User: The target is a phosphohydrolase from unclassified Faecalibacterium.

Target sequence: MYPTRQQAQALLAEAQARYSEVSEIQGRWADHCRTAAACAEKIAARCPGLDPDKAYVLGLLHDIGRRYGDGHLRHVYYGWKYMQEQGFEDVARICLTHSFQIQGIDAYIGHRDIPADALEELTAALDAVVYDDYDRLIQLCDSIAGVDGPVDMAARMEDVRRRYGSYPQDKWNRNFELKGYFEHWAGADLYAVVGQPV

Starting minibinder: GPAPDFSTADDAAHDPEFLDAAGEAVAEQMPGVSEATGKEIVEEFMRVILESPDQAEGLKKLLDARFPDPNQQAQFRAIVREVYHR

Predicted starting complex, target first:
């Protein structure tokens, strides 16, 4: 169960309005989501068996938990819960999995800024999921989605490494595996499909 | 390659270039604040935004302690936001 394009755009606009009421910084996460949605749609359109409309919606809403304000792991947990409450289980799943190219809580780069019982719940749910190609697609698109368009994947990971002091080698390698996986399926270079990095 | 934009406050809070630029801007625009002190206050500000269970109360406590004049508090907040959106 996932919303239509029009419903997803309305959900994002409403979430952005809620975020604007509470955020001191006014981060451009909604623009990042629009980039992720466009990338996911374009890739899915070239991959037989994937649905471009579904891919668009999942990319657009993957960070919806940021509606509650700025934070780290909070957007994963509260996005998952919010989309479950709305009855959009396919979106809730992507909120849960999009930061975990390496499956497990230890793969999260950033602070674990949720209560201990919420962290236990999240960890168990994440460990139990069997990833599908929409999980993989949004993980890839999230890793290349800038606020003004696609960005170079290695450069983005290098920025994360600079900011947080490290980037796990297995997660780095996994992002390139995902890139190759979808390039093989699509029959084209990633940036030829989604647009050249800005 | 191009530098990625700060789509989130958590990325900015960990970015040495942002923290240095914000601390420098605070020192340049706010009398009596050194670059080192400005950077320290920016780091605390970002930490409260990301980690405080009550962001509004945490920010009030920090800013009241660091800038007793409400106009200075507003100036500080504007500087940080401007640097973030550069």
């Amino acid at each position: 169960m996932y919303p239509t394009r029009q419903q997803a755009q309305a959900l994002l606009a409403e979430a952005q309005a809620r975020y604007s009421e509470v955020s001191e910084i006014q981060g451009r996460w909604a623009d990042h989501c629009r980039t992720a949605a466009a990338c996911a749609e374009k890739i899915a359109a070239r991959c037989p068996g994937l649905d471009p409309d579904k891919a668009y919606v999942l990319g657009l809403l993957h960070d919806i938990g940021r509606r509650y304000g700025d934070g780290h792991l909070r957007h994963v947990y509260y996005g998952w819960k919010y989309m479950q409450e709305q009855g959009f289980e396919d979106v809730a799943r992507i909120c849960l999995t999009h930061s975990f190219q390496i499956q497990g809580i230890d793969a999260y780069i950033g602070h674990r800024d949720i209560p201990a019982d919420a962290l236990e719940e999240l960890t168990a749910a994440l460990d139990a999921v069997v990833y599908d190609d929409y999980d993989r697609l949004i993980q890839l698109c999230d890793s290349i989605a800038g606020v003004d368009g696609p960005v170079d994947m290695a450069a983005r990971m290098e920025d994360v490494r600079r900011r947080y002091g490290s980037y796990p080698q297995d997660k780095w390698n996994r992002n390139f595996e995902l890139k190759g996986y979808f390039e093989h399926w699509a029959g084209a270079d990633l940036y030829a499909v989604v647009g050249q990095p800005v | 390659g191009p530098a990625p934009d700060f789509s989130t406050a958590d990325d900015a809070a960990h970015d040495p270039e942002f923290l240095d630029a914000a601390g420098e801007a605070v020192a340049e625009q706010m009398p009596g604040v050194s670059e080192a002190t400005g950077k320290e206050i920016v780091e605390e500000f970002m930490r409260v935004i990301l980690e405080s269970p009550d962001q509004a109360e945490g920010l009030k406590k920090l800013l009241d302690a660091r800038f007793p004049d409400p106009n200075q508090q507003a100036q500080f907040r504007a500087i940080v936001r401007e640097v973030y959106h550069r």

Expert: All structures and outcomes here are model predictions, untested by experiment.

User: What do Asp5→Phe and Arg77→His do to the binder?

Expert: The mutant ranks lower, so the start remains the parent sequence. In the binder's opening loop, Phe5 keeps aspartate's contact with target Val147 and adds Gly146 and Arg156. In helix 5, however, Arg77's salt bridge to target Glu24 becomes a hydrogen bond from the shorter, mostly neutral histidine. Losing that charge pair may outweigh the added packing.

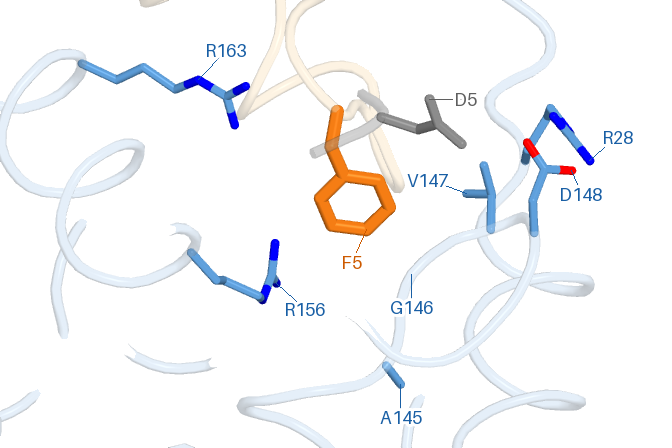
Asp5→Phe, with the old side chain gray, the new one orange, and target residues including Gly146, Val147 and Arg156 blue. Throughout, dashed lines are the polar contacts of just the one model drawn; the description keeps to bonds found in a majority of the models.

User: What about Ser7→Glu with Arg81→Lys?

Expert: This pair ranks far higher and becomes the parent sequence. Loop residue Glu7 keeps serine's backbone hydrogen bonds to target Arg28 and Trp29, while adding a salt bridge to Arg156, a hydrogen bond to His32 and packing against Val147. These plausibly offset its closeness to the target's acidic Asp63 and Asp142. In helix 5, Lys81 forms a salt bridge with target Glu24, where arginine bonded to the backbone. Either substitution could drive the gain.

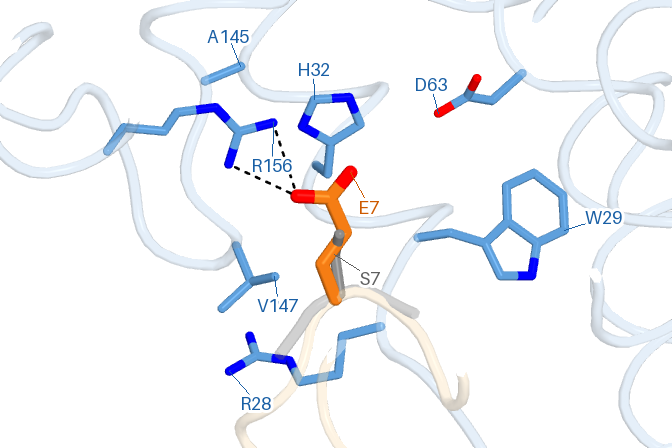
Ser7→Glu among target residues including Arg28, Trp29, His32 and Arg156.

User: And Phe6→Ala with His14→Phe?

Expert: It ranks far lower. In the parent sequence, loop residue Phe6 rests against target Arg163, and His14 in helix 1 against Arg163 and Tyr164. Alanine removes a ring and phenylalanine removes histidine's polar nitrogens, either of which might unsettle this patch. The mutant has no reliably predicted placement, so its contacts are unknown.

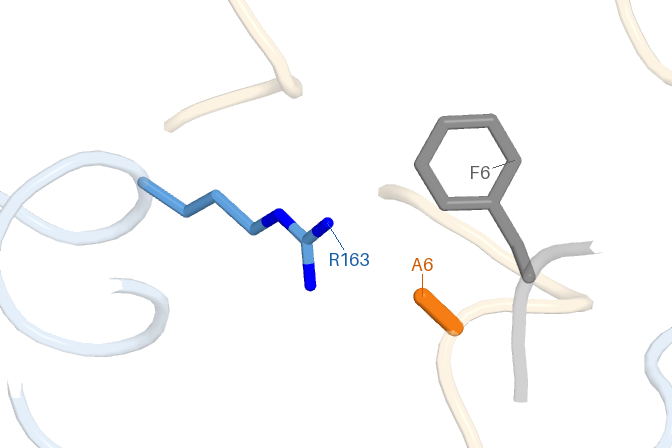
Phe6→Ala near target Arg163, with the mutant overlaid on the parent's pose.

User: How do Asp15→Glu and Lys81→Val fare?

Expert: They rank far lower and are dropped. Glu15, in a loop, preserves the salt bridges to target Arg162 and Arg163, but the short, uncharged Val81 hardly reaches target Glu24. Binder Asp10 also loses its salt bridge to target Arg66. The missing charge pairs are a likely cost, though Glu15 may contribute.

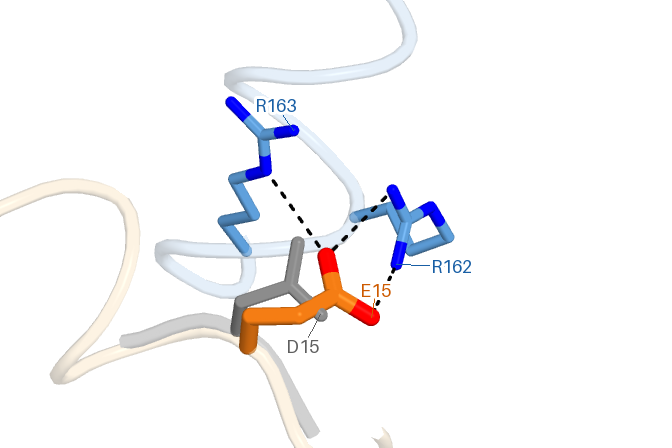
Asp15→Glu beside target Arg162 and Arg163.

User: What happens with Leu50→Tyr, Arg77→His and Tyr84→Asp?

Expert: This mutant also ranks far lower than the parent sequence. Position 50 in helix 3 loses its packing on target Asp70, and position 84 in helix 5 leaves target Ile25 and Gln26; neither finds a stable new partner. His77 only grazes target Glu24, without the salt bridge. With three sites disrupted, no single substitution can be blamed.

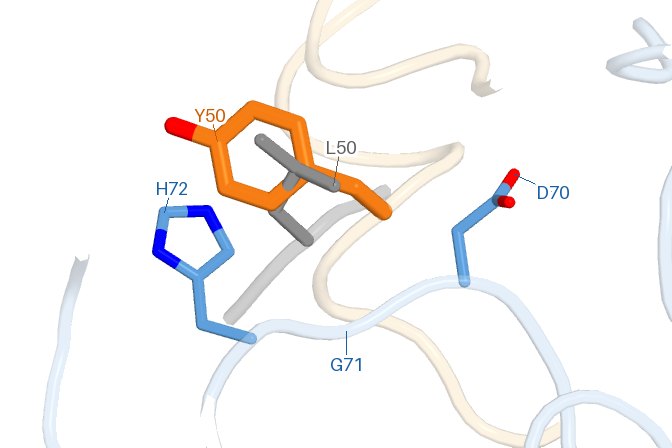
Leu50→Tyr with target Asp70, Gly71 and His72.

User: And Pro4→Ala, Glu7→Ser and Gln55→Arg?

Expert: The combination ranks lower. Loop residue Ala4, like proline, has little contact. Ser7 keeps the backbone hydrogen bonds but gives up the salt bridge to target Arg156 and the hydrogen bond to His32. In helix 4, Arg55 trades glutamine's contacts with target Ser23 and Glu24 for bonds to the backbone of Tyr68 and Asp70, bringing its charge near target Arg74. Both that repulsion and the loss of Glu7 could matter.

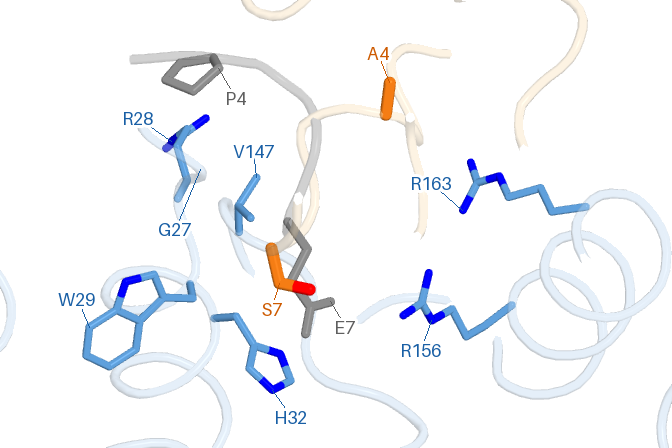
Glu7→Ser and Pro4→Ala, with target residues including Arg28, His32, Arg156 and Arg163.

User: What about Asp15→Glu, Glu51→Asp and Tyr84→Phe?

Expert: Together they rank higher, and all three enter the parent sequence. Glu15 keeps the salt bridges to target Arg162 and Arg163, and position 51 in helix 3 still only brushes target Arg74 and His111. Phe84 lies against target Ile25 and Gly27, where tyrosine met Ile25 and Gln26, and neighbouring binder His85 gains a hydrogen bond to the Ile25 backbone. This mutant alone cannot show which substitution helps.

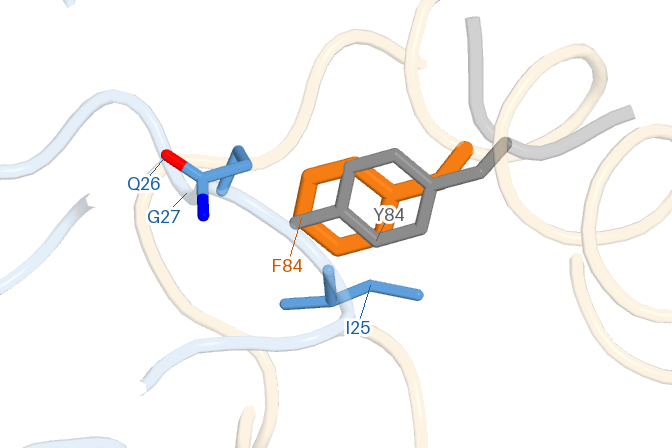
Tyr84→Phe beside target Ile25, Gln26 and Gly27.

User: What does Phe84→Tyr do by itself?

Expert: It ranks far lower, so Phe84 stays. Both rings contact target Ile25 and Gly27, but with tyrosine, binder His85 loses its bond to the target's Gln26 backbone, and binder Asp10 swaps its Arg66 salt bridge for a hydrogen bond to target His72. The hydroxyl may shift how the binder sits, which suggests that Phe84 contributes to the previous gain.

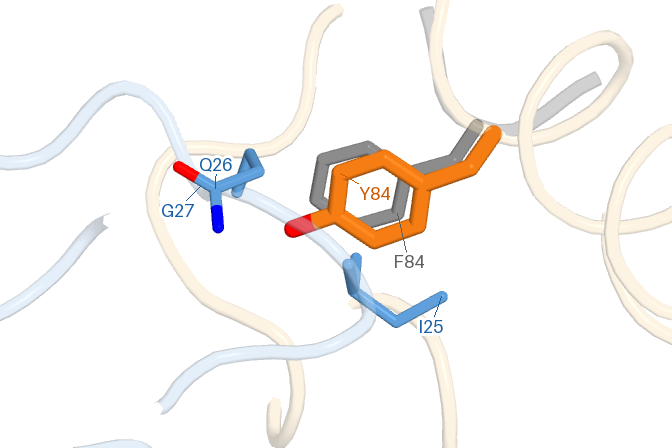
Phe84→Tyr with target Ile25, Gln26 and Gly27.

User: How about His14→Ser with Asp51→Gln?

Expert: That mutant ranks far lower. Ser14 still touches target Arg163 and Tyr164, and Gln51 gains a hydrogen bond to target His111. Meanwhile, binder residues 5 to 7 lose some contacts with target Arg28 and Trp29, including a backbone hydrogen bond. A loosened opening loop may be the cost, since contacts at the substituted sites do not explain the drop.

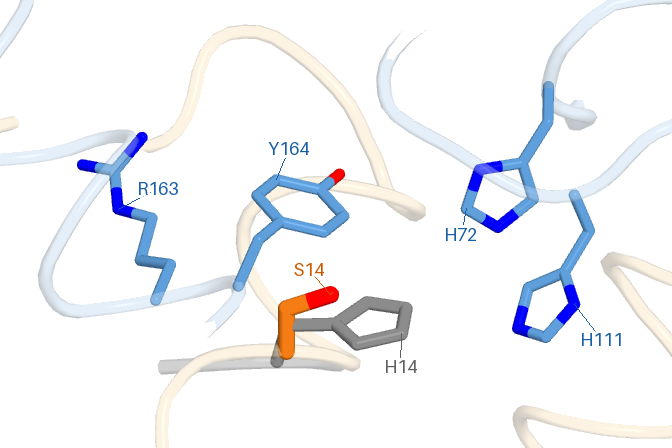
His14→Ser among target His72, His111, Arg163 and Tyr164.

User: And Val80→Leu alone?

Expert: Leucine ranks far lower. Val80, in helix 5, makes only glancing contact with target Ile25, and the mutant cannot be placed on the target with confidence. The larger side chain might disturb the packing of that helix, but no contacts confirm this.

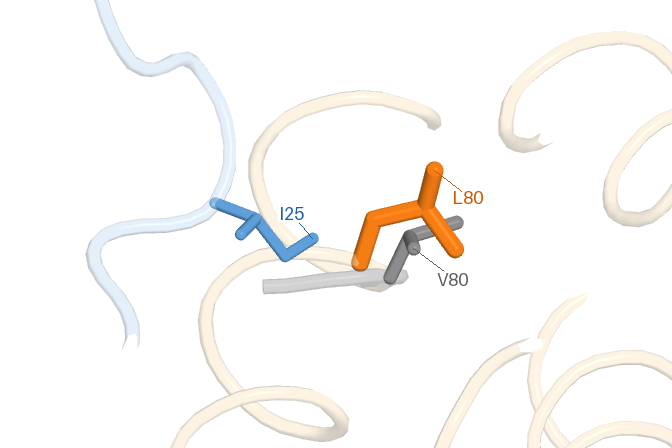
Val80→Leu near target Ile25, with the mutant superimposed on the parent's pose.

User: What comes of His14→Phe with Phe84→Tyr?

Expert: The pair ranks far lower. In the parent sequence, His14 meets target Arg163 and Tyr164, and Phe84 meets target Ile25 and Gly27; the mutant's position is too uncertain for comparison. Tyr84 is already unfavorable alone, so the effect of Phe14 remains unresolved.

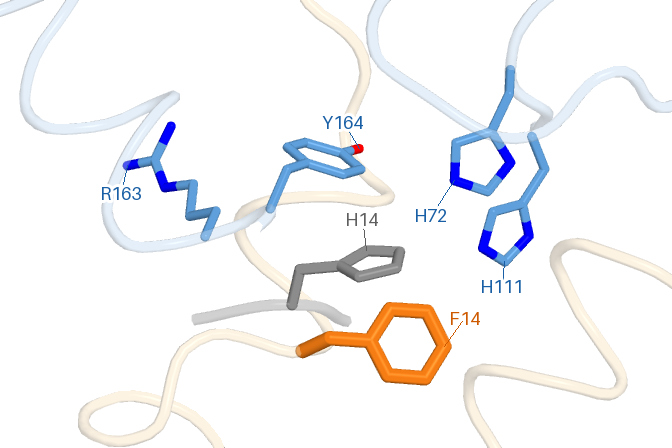
His14→Phe overlaid on the parent's pose, with target His72, His111, Arg163 and Tyr164.

User: What about Phe6→His and Lys81→Thr?

Expert: They rank far lower too. Phe6 makes a backbone hydrogen bond with target Arg28, whereas His6 only skims Gly27 and Arg28. Lys81 rests on target Gln26 in this parent sequence, while Thr81 has just a faint contact with Glu24. A shifted loop and the loss of lysine's reach are both plausible causes.

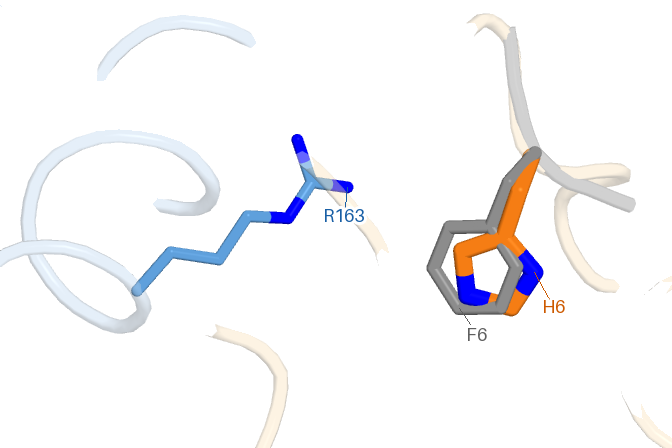
Phe6→His near target Arg163.

User: How does His85→Phe fare?

Expert: It ranks far lower. This helix 5 position still lies against target Gln26, but phenylalanine cannot make histidine's hydrogen bonds to the Ile25 and Gln26 backbone, and a few packing contacts disappear elsewhere. That stretch of target backbone seems to prefer a polar partner.

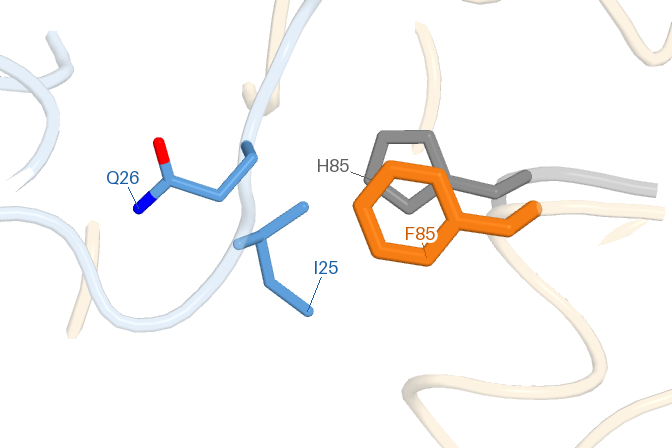
His85→Phe beside target Ile25 and Gln26.

User: And Glu15→Gln with Leu50→Thr?

Expert: The mutant ranks far lower, leaving the parent sequence unchanged. Glutamine lacks the charge that pairs Glu15 with target Arg162 and Arg163, and threonine offers less nonpolar surface than Leu50 lays over target Asp70, Gly71 and His72. Either loss could matter, but there is no dependable model of the new contacts.

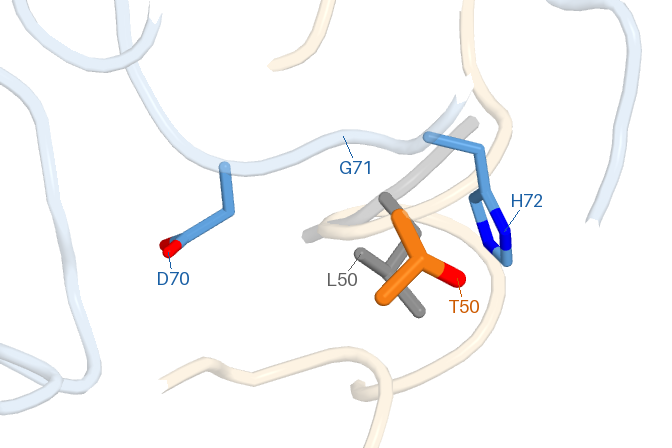
Leu50→Thr with target Asp70, Gly71 and His72.

User: What does Glu15→Asp do alone?

Expert: It ranks higher and is carried forward. Both acids form salt bridges with target Arg162 and Arg163, and binder Phe6 now regains its packing against Arg163. The shorter acid may hold that arginine in a better position, though the nearly identical contacts explain little.

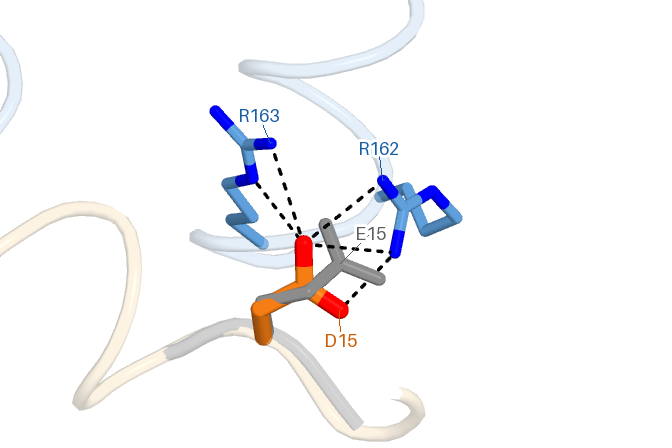
Glu15→Asp beside target Arg162 and Arg163.

User: Which design is best overall, and what does this target want from a binder?

Expert: The best is that last mutant, which ranks far higher than the start and carries Ser7→Glu, Glu51→Asp, Arg81→Lys and Tyr84→Phe. Its interface is predicted with confidence.

Final sequence: GPAPDFETADDAAHDPEFLDAAGEAVAEQMPGVSEATGKEIVEEFMRVILDSPDQAEGLKKLLDARFPDPNQQAQFRAIVKEVFHR

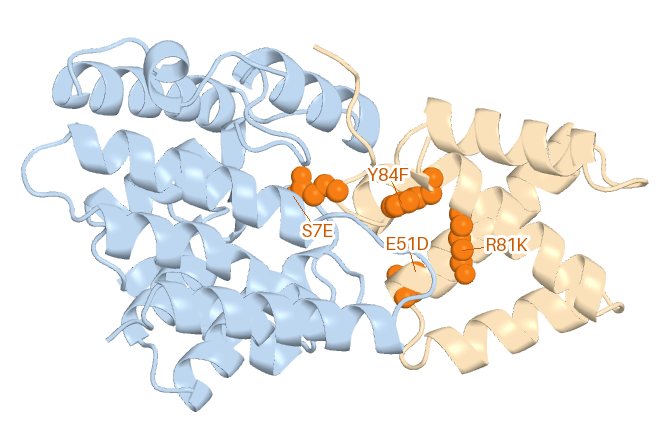
The whole final complex, with the target pale blue, the binder pale orange and side chains that differ from the start as orange spheres.

The predictions favor acidic binder residues facing the target's arginines: Asp5 at Arg28, Glu7 at Arg156, Asp10 at Arg66, Asp11 at Arg163, and Asp15, in preference to glutamate, at Arg162 and Arg163. The backbone of binder Phe6 and Glu7 pairs with target Arg28 and Trp29, while binder His14 lies against target Arg163 and Tyr164.

Around the target's loop from Glu24 to Gly27, they favor long, positive side chains at binder positions 77 and 81, phenylalanine over tyrosine at 84, and histidine over phenylalanine at 85. Nonpolar binder Leu50 covers the target's loop from Asp70 to His72.

They disfavor enlarging binder Val80 to leucine. Removing the charges at binder positions 7, 15, 77 or 81, or replacing Phe6, His14 or Leu50, also looks risky, although that evidence comes only from mutants with several substitutions.